Student: The target is 2-amino-4-hydroxy-6-hydroxymethyldihydropteridine pyrophosphokinase from a Deltaproteobacteria bacterium.

Target sequence: MVHEVVIGLGSNIRPETHLELAVKELESRFSVSRRSSWSRTEPVGITDQPDFFNGAVLLKTNLEQNALKRMLREIEDQMGRDRSLPKSGPRVIDLDILIWNREVVDEDYYERDFLRKGVAEILPDFEAN

Starting minibinder: MRVKELRGVSKEAVAYAYAGFIQLARERGESYEEARRRLERMVEEDPERALEEAFEELAETENGEWPRRQLERIRRRR

Structure prediction before any mutation:
């Protein structure tokens, strides 16, 4: 079964570099058909850190959702993500499943304008509700 | 490596500096493990100097504005 998946990407540590590396890694493992532009956003929670850059990619995979989550975590680890830090703090890369087969699976989509912007760029006909 | 607040710079800013230092080293050809271990030795020998060096390198990049402000905080402390 082939799944259509939107992956959200975020970084605030040399973000242009890390976002491009993450896209290349995803392209090496999956059929990536679209990618959004990057949006700059101010940090929420812990404000003593640089702005984030965020975006999205559209890919297809025959992995099930949990297996994809594990592979995304492996990519984050390979890129040097330090998981001992607070989740709201600085990070090299975030890779999250936002949309699974046209269904929103990350509730942050509803909370964050930049996530909706990235999705609209790669799925312009998408309606969550 | 344990990240802590240092010389008036928050632990989040220290974490940023360490991660950024490692990434710059990787861009120059070091593996993640090589860069991490080199940084660990720098921090063990002189944690304040290691932090300063990390921010000095990051301040010279396209993303250098915020690192420069952290560097100024460190230098103001002595």

Tutor: All structures and outcomes here are computed predictions, untested by experiment.

Student: What is the predicted impact of changing the binder's Tyr16 to Phe?

Tutor: Binding strength is essentially unaffected. Either ring, on helix 1, lies against the target's Ile13, Pro50 and Pro90, so the hydroxyl seems dispensable among these nonpolar neighbours. The starting design remains the reference.

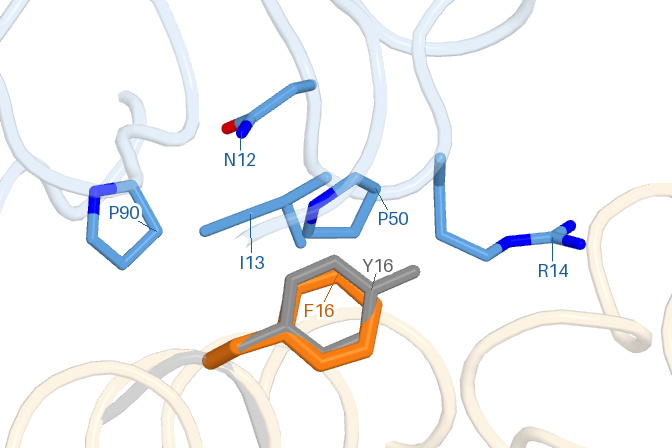
Tyr16 to Phe near the target's Ile13, Pro50 and Pro90, with the old side chain gray, the new one orange and target residues blue. Throughout, dashed lines are the polar contacts of just the one model drawn; only those that persist from model to model count as bonds in the text.

Student: Is a mutant with Gly20 to Gln, Tyr32 to Gln, Thr61 to Gln and Asn63 to Trp predicted to bind better?

Tutor: No, worse. In the reference, Gly20 grazes the target's Ile13, Tyr32 meets its Gly80, Thr61 meets its Arg14, and Asn63 hydrogen-bonds to its Glu16. The mutant cannot be placed reliably. Larger side chains may crowd the interface, but no single substitution can be blamed.

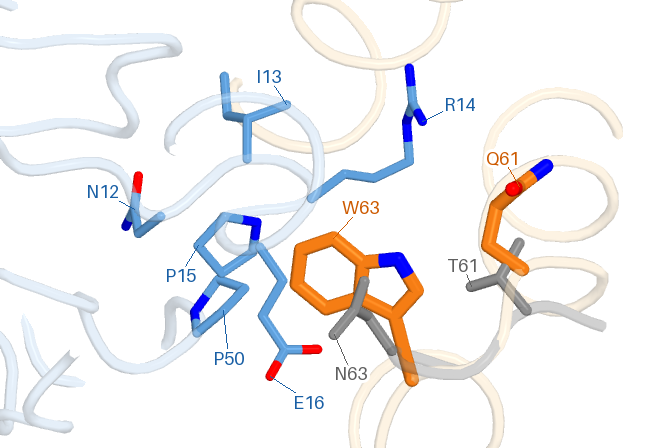
Asn63 to Trp and Thr61 to Gln beside target residues Asn12 through Glu16.

Student: How should Glu12 to Tyr with Tyr16 to Lys rank?

Tutor: Far below the reference in the predictions. Glu12 originally touches the target's Ile46 and Pro90, and the mutant's binding position is uncertain. Putting charged lysine where a ring covered a nonpolar patch is plausibly costly, though Tyr12 could contribute.

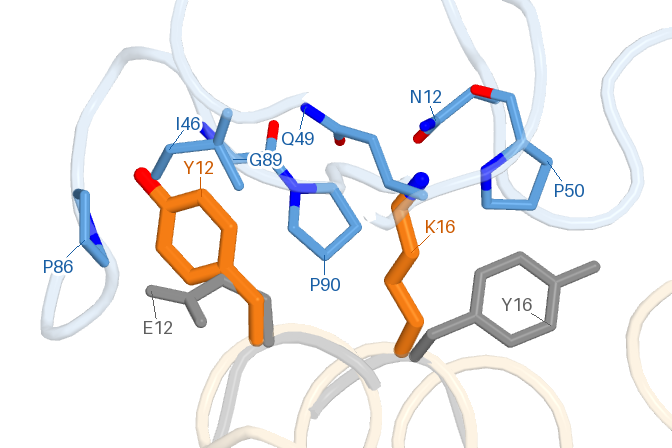
Tyr16 to Lys and Glu12 to Tyr, overlaid on the earlier design's pose, near the target's Ile46, Pro50 and Pro90.

Student: After Gln23 to Ser and Trp66 to Tyr, does the binder bind more or less avidly?

Tutor: Much more avidly, the predictions suggest, and this becomes the reference. On helix 1, Gln23 hydrogen-bonded to the target's His18; Ser23 does too, and also bonds to its Arg14 through both side chain and backbone. On helix 4, Tyr66 still rests against the target's Gln49 and Pro50 and adds a hydrogen bond to its Asp48 backbone. The binder's Arg69 gains a salt bridge to Asp48. Smaller side chains may let these polar groups meet, but either substitution could be responsible.

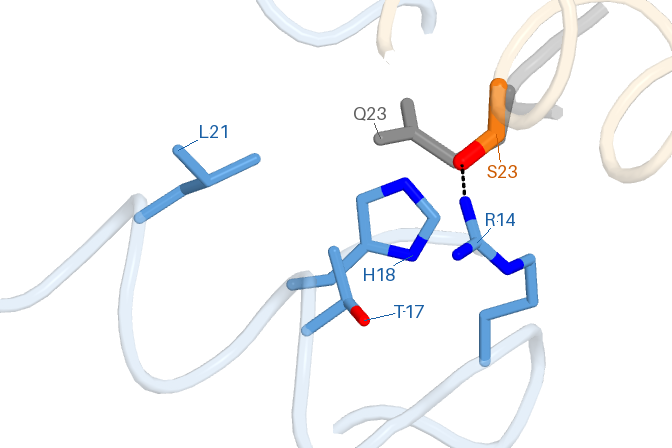
Gln23 to Ser beside the target's Arg14, Thr17 and His18.

Student: What would you expect from Ser23 to Trp?

Tutor: Expect much weaker binding. No dependable complex emerges. Tryptophan removes the hydroxyl that bonded to the target's Arg14 and His18, and is probably too bulky for that space. Ser23 stays.

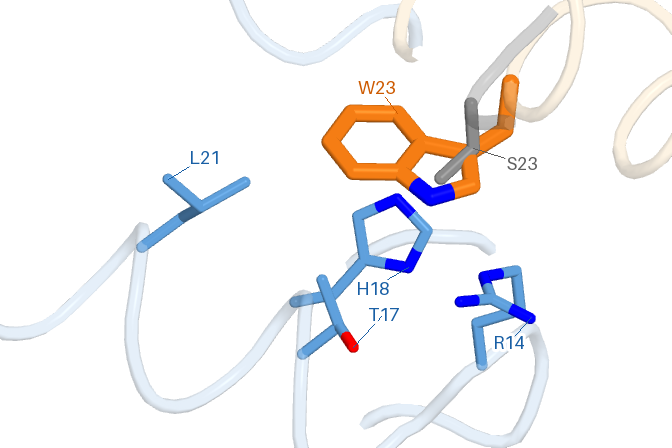
Ser23 to Trp near the target's Arg14, His18 and Leu21.

Student: What does Tyr16 to Phe do to binding in the current reference?

Tutor: Predicted binding strength increases, so Phe16 is carried forward. The ring keeps the same neighbours. Elsewhere, the binder's Ser10 gains a hydrogen bond to the target's Asp48, Arg26 gains one to its Met79 backbone, and Thr61 meets its Arg14. Meanwhile, Ala19 leaves the target's Ile13, and bonds from Ser23 to its His18 and Asn63 to its Glu16 disappear. Since this substitution was neutral earlier, its benefit apparently depends on the surrounding residues.

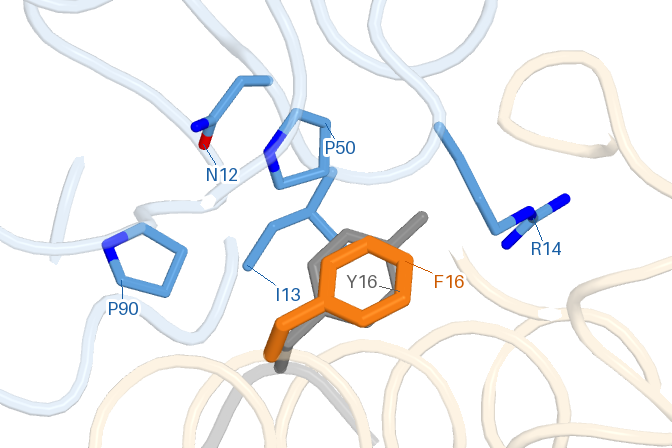
Tyr16 to Phe among the target's Ile13, Pro50 and Pro90.

Student: Is the combination of Glu12 to Arg, Tyr18 to Lys, Glu30 to Gly and Tyr66 to Trp predicted to be better?

Tutor: No, far worse. Arg12 and Trp66 keep their predecessors' contacts, and binder positions 18 and 30 have no lasting ones. The contacts just gained by Ser10, Arg26 and Thr61 vanish, although others form with the target's Ile13, Pro15 and Glu16. The binder may sit differently, but the cause is unresolved.

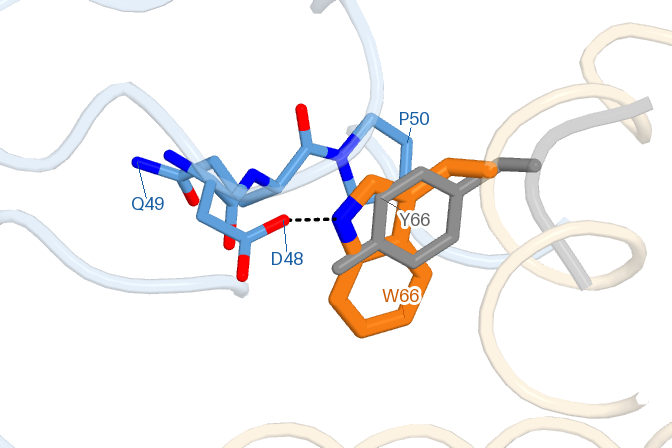
Tyr66 to Trp beside the target's Asp48, Gln49 and Pro50.

Student: Where do the predictions rank Arg7 to Asn with Glu12 to Ala?

Tutor: Level with the reference, which stays. Binder loop position 7 makes no persistent contact either way. Ala12 only brushes the target's Ile46, Asp48 and Pro90, suggesting that glutamate's fuller contact with Ile46 and Pro90 contributes little.

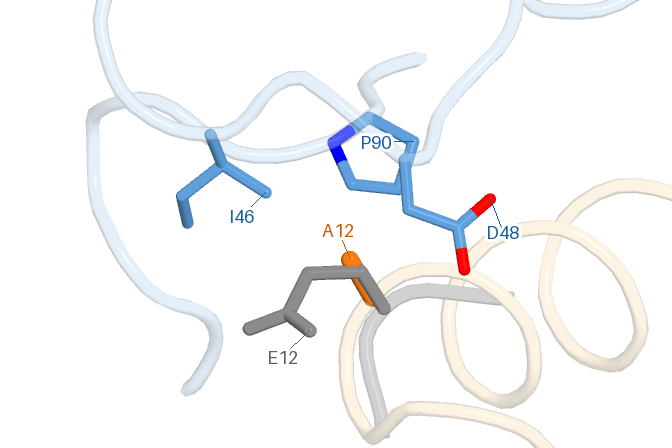
Glu12 to Ala near the target's Ile46, Asp48 and Pro90.

Student: After Lys11 to Val, Glu27 to Asp, Glu62 to Gly and Gln70 to Thr, is binding more or less avid?

Tutor: Less avid, by prediction. Position 11 stays clear of the target, and Asp27 preserves the salt bridge to its Arg14. However, the binder's loop residue Glu62 lay along the target's Arg14 and Pro15 and hydrogen-bonded to its Glu16 backbone and Thr17; glycine loses all that. Thr70 also drops Gln70's bond to the target's Asp48. Those losses are plausible causes, though neither is isolated.

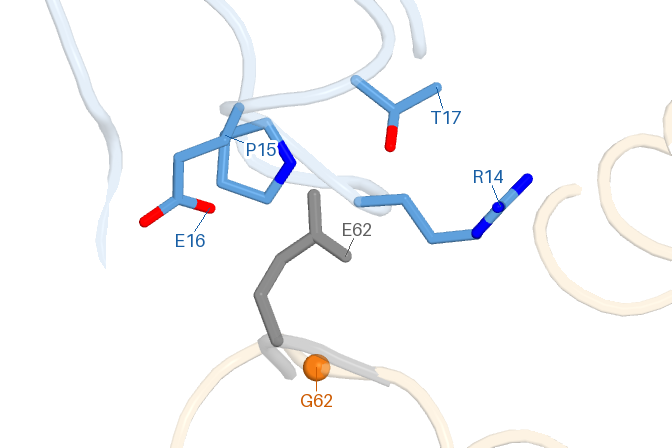
Glu62 to Gly alongside the target's Arg14, Pro15, Glu16 and Thr17.

Student: What would you expect from Asn63 to Asp?

Tutor: Much weaker binding is likely. In the reference, this binder loop residue hydrogen-bonds to the backbone of the target's Asn12 and Arg14. Asp63 merely skims Arg14 and Pro15, and the target contacts of Ser10, Arg26 and Thr61 go too. Aspartate is nearly the same size but lacks the amide's hydrogen-bond donor, which probably matters against backbone carbonyls. Asn63 stays.

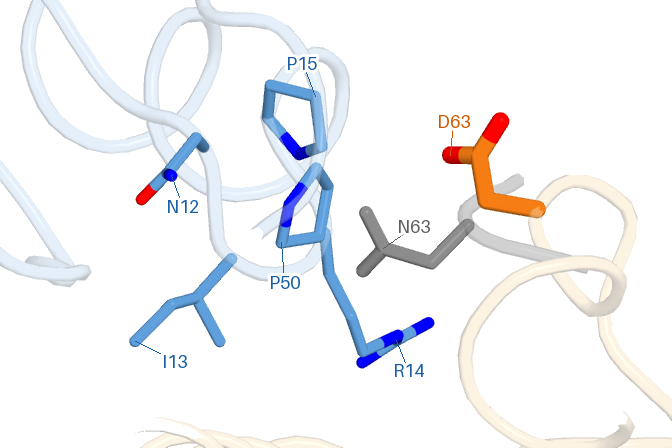
Asn63 to Asp near the target's Asn12, Arg14 and Pro15.

Student: What is the impact of Met1 to Leu, Val3 to Leu, Lys11 to Phe and Tyr32 to Asn?

Tutor: Computed binding strength decreases. Position 1 remains out of contact. Leu3 loses valine's contact with the target's Leu85, while Phe11 picks one up. On helix 2, Asn32 trades the ring's contact with the target's Gly80 for a hydrogen bond to its Gln78 backbone. That may be a poor exchange, but the substitutions cannot be separated.

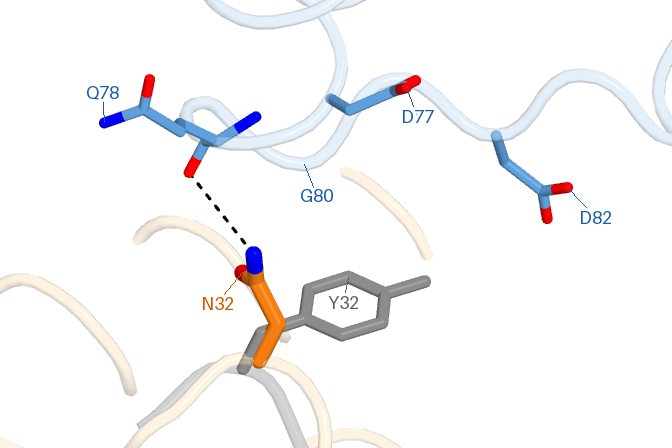
Tyr32 to Asn near the target's Gln78 and Gly80.

Student: Is a mutant with Arg2 to Glu, Glu12 to Ala, Pro67 to Ser and Arg77 to Ser predicted to be the better binder?

Tutor: Yes, and it becomes the reference. Binder positions 2, 67 and 77 have no stable target contact before or after, and Ala12 again has only glancing ones. The binder's Glu62 now also leans against the target's Glu16. These contacts hardly explain the gain; altered charge or a more regular helix 4 without proline might contribute.

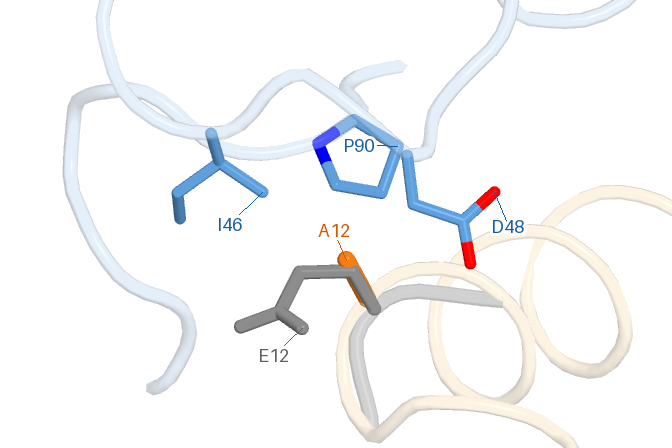
Glu12 to Ala beside the target's Ile46, Asp48 and Pro90.

Student: How should Ala15 to Phe rank?

Tutor: Level with the reference, as modelled. Alanine on helix 1 touches the target's Leu85, and phenylalanine also reaches its Asp82 and Pro90. There is apparently room for a ring, but extra contact brings no clear benefit, so Ala15 stays.

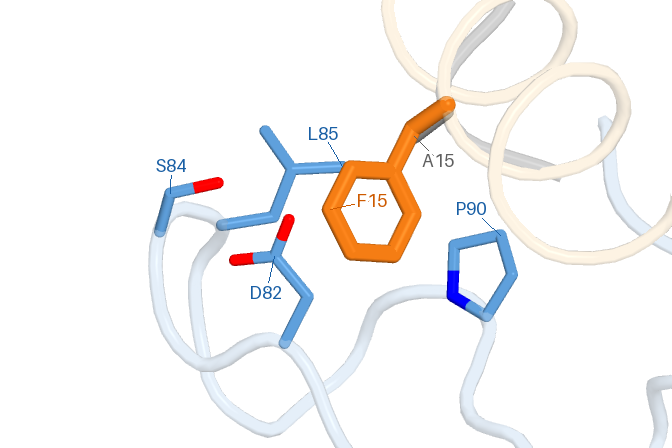
Ala15 to Phe near the target's Asp82, Leu85 and Pro90.

Student: After Gly20 to Thr, does it bind more or less avidly?

Tutor: Far less avidly in the model. Glycine scarcely meets the target's Ile13, whereas threonine presses against Ile13 and Arg14. The binder's Ser23 loses its backbone hydrogen bond to Arg14, though it regains the bond to the target's His18. A side chain here probably holds helix 1 away from the target, which would also fit the earlier mutant containing Gln20. Gly20 stays.

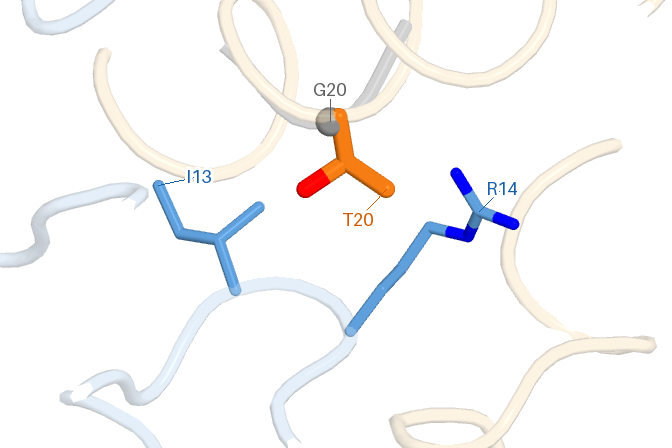
Gly20 to Thr beside the target's Ile13 and Arg14.

Student: What would you expect from Tyr66 to His?

Tutor: Expect considerably weaker binding. Histidine retains the hydrogen bonds to the target's Asp48 and the contacts with Asp48, Gln49 and Pro50, so local contacts don't explain it. Farther away, Ala15 leaves the target's Leu85, Tyr32 leaves its Gly80, and Ser23 loses the backbone bond to its Arg14. Perhaps the smaller ring shifts the whole binder. Tyr66 stays.

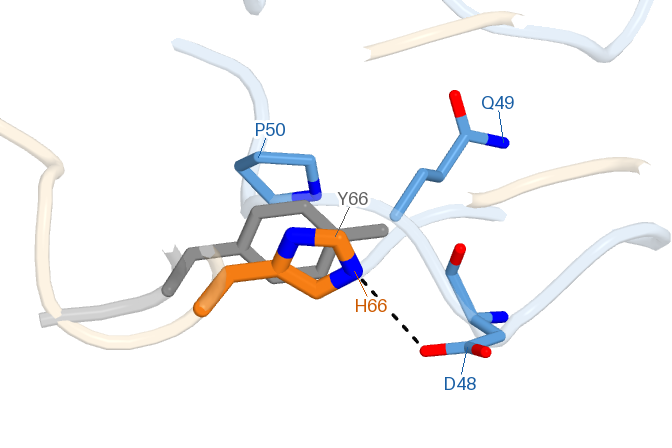
Tyr66 to His against the target's Asp48, Gln49 and Pro50.

Student: What is the impact of Leu24 to Phe with Glu62 to Lys?

Tutor: Predicted binding strength decreases. Phe24, like leucine, lies against the target's Arg14. Lysine might seem suited to the target's Glu16, which sits close to the like-charged Glu62, but it only touches that residue and loses glutamate's hydrogen bonds. The binder's Asn63 also gives up its bonds to the target's Asn12 and Arg14 backbone, bonding to Glu16 instead. Disruption of this binder loop is a plausible cause, though Phe24 may share responsibility.

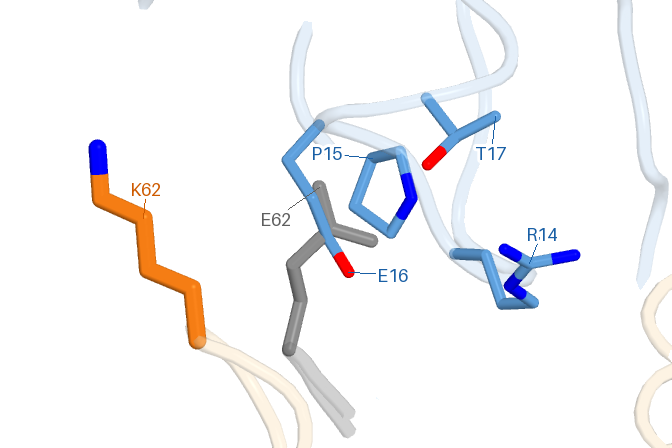
Glu62 to Lys beside the target's Arg14, Glu16 and Thr17.

Student: Is Val3 to Ile predicted to be better?

Tutor: No, comparable. Both residues make only marginal contact with the target's Leu85, so the extra carbon appears to add little. Val3 stays.

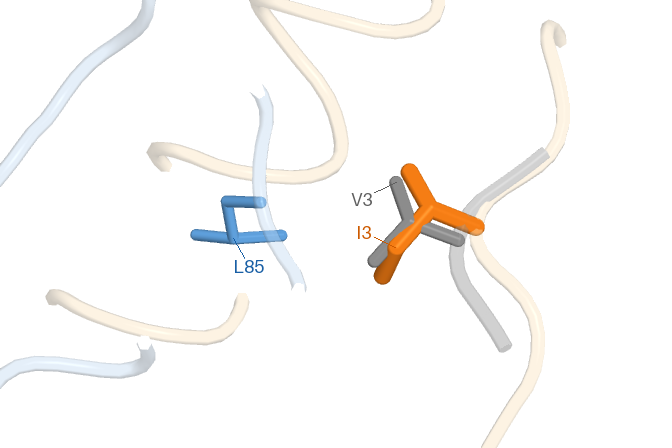
Val3 to Ile near the target's Leu85.

Student: Which design is best overall?

Tutor: The reference carrying Arg2 to Glu, Glu12 to Ala, Tyr16 to Phe, Gln23 to Ser, Trp66 to Tyr, Pro67 to Ser and Arg77 to Ser. It is predicted to bind far better than the start, with a confidently modelled interface.

Its sequence: MEVKELRGVSKAAVAFAYAGFISLARERGESYEEARRRLERMVEEDPERALEEAFEELAETENGEYSRRQLERIRRSR

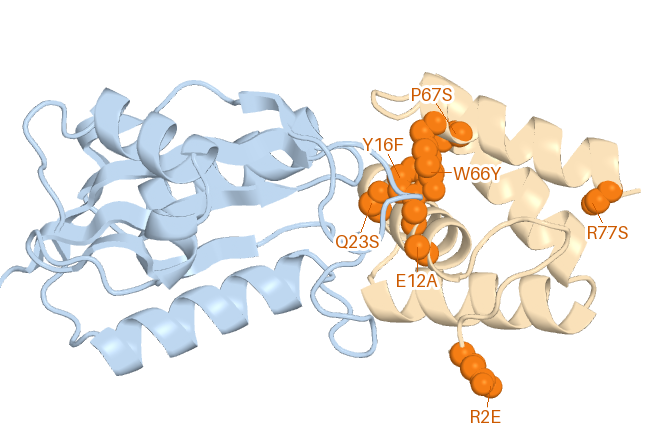
The final complex, with the target pale blue, the binder pale orange and side chains that differ from the start as orange spheres.

Student: So what does this target want from a binder?

Tutor: The predictions favor a close fit along its Asn12 to Thr17 stretch. That means glycine at binder position 20, a small hydrogen-bonding serine at 23, an amide at 63 and probably glutamate at 62. The target's Arg14 is flanked by the binder's Leu24, Leu58 and Thr61 and pairs with Glu27.

They also favor phenylalanine at 16 over the target's Ile13, Pro50 and Pro90, and tyrosine at 66 against its Asp48 to Pro50 loop, with the binder's Ser10, Gln70 and Arg73 offering polar partners to Asp48. The binder's Arg26 and Tyr32 engage the target's Gln78 to Gly80 stretch, while binder positions 3, 12 and 15 look more tolerant.

The predictions argue against bulk at 20 or 23, aspartate at 63 and histidine at 66. Less certainly, since these came with other substitutions, they disfavor lysine at 16 and replacing Tyr32 or Glu62.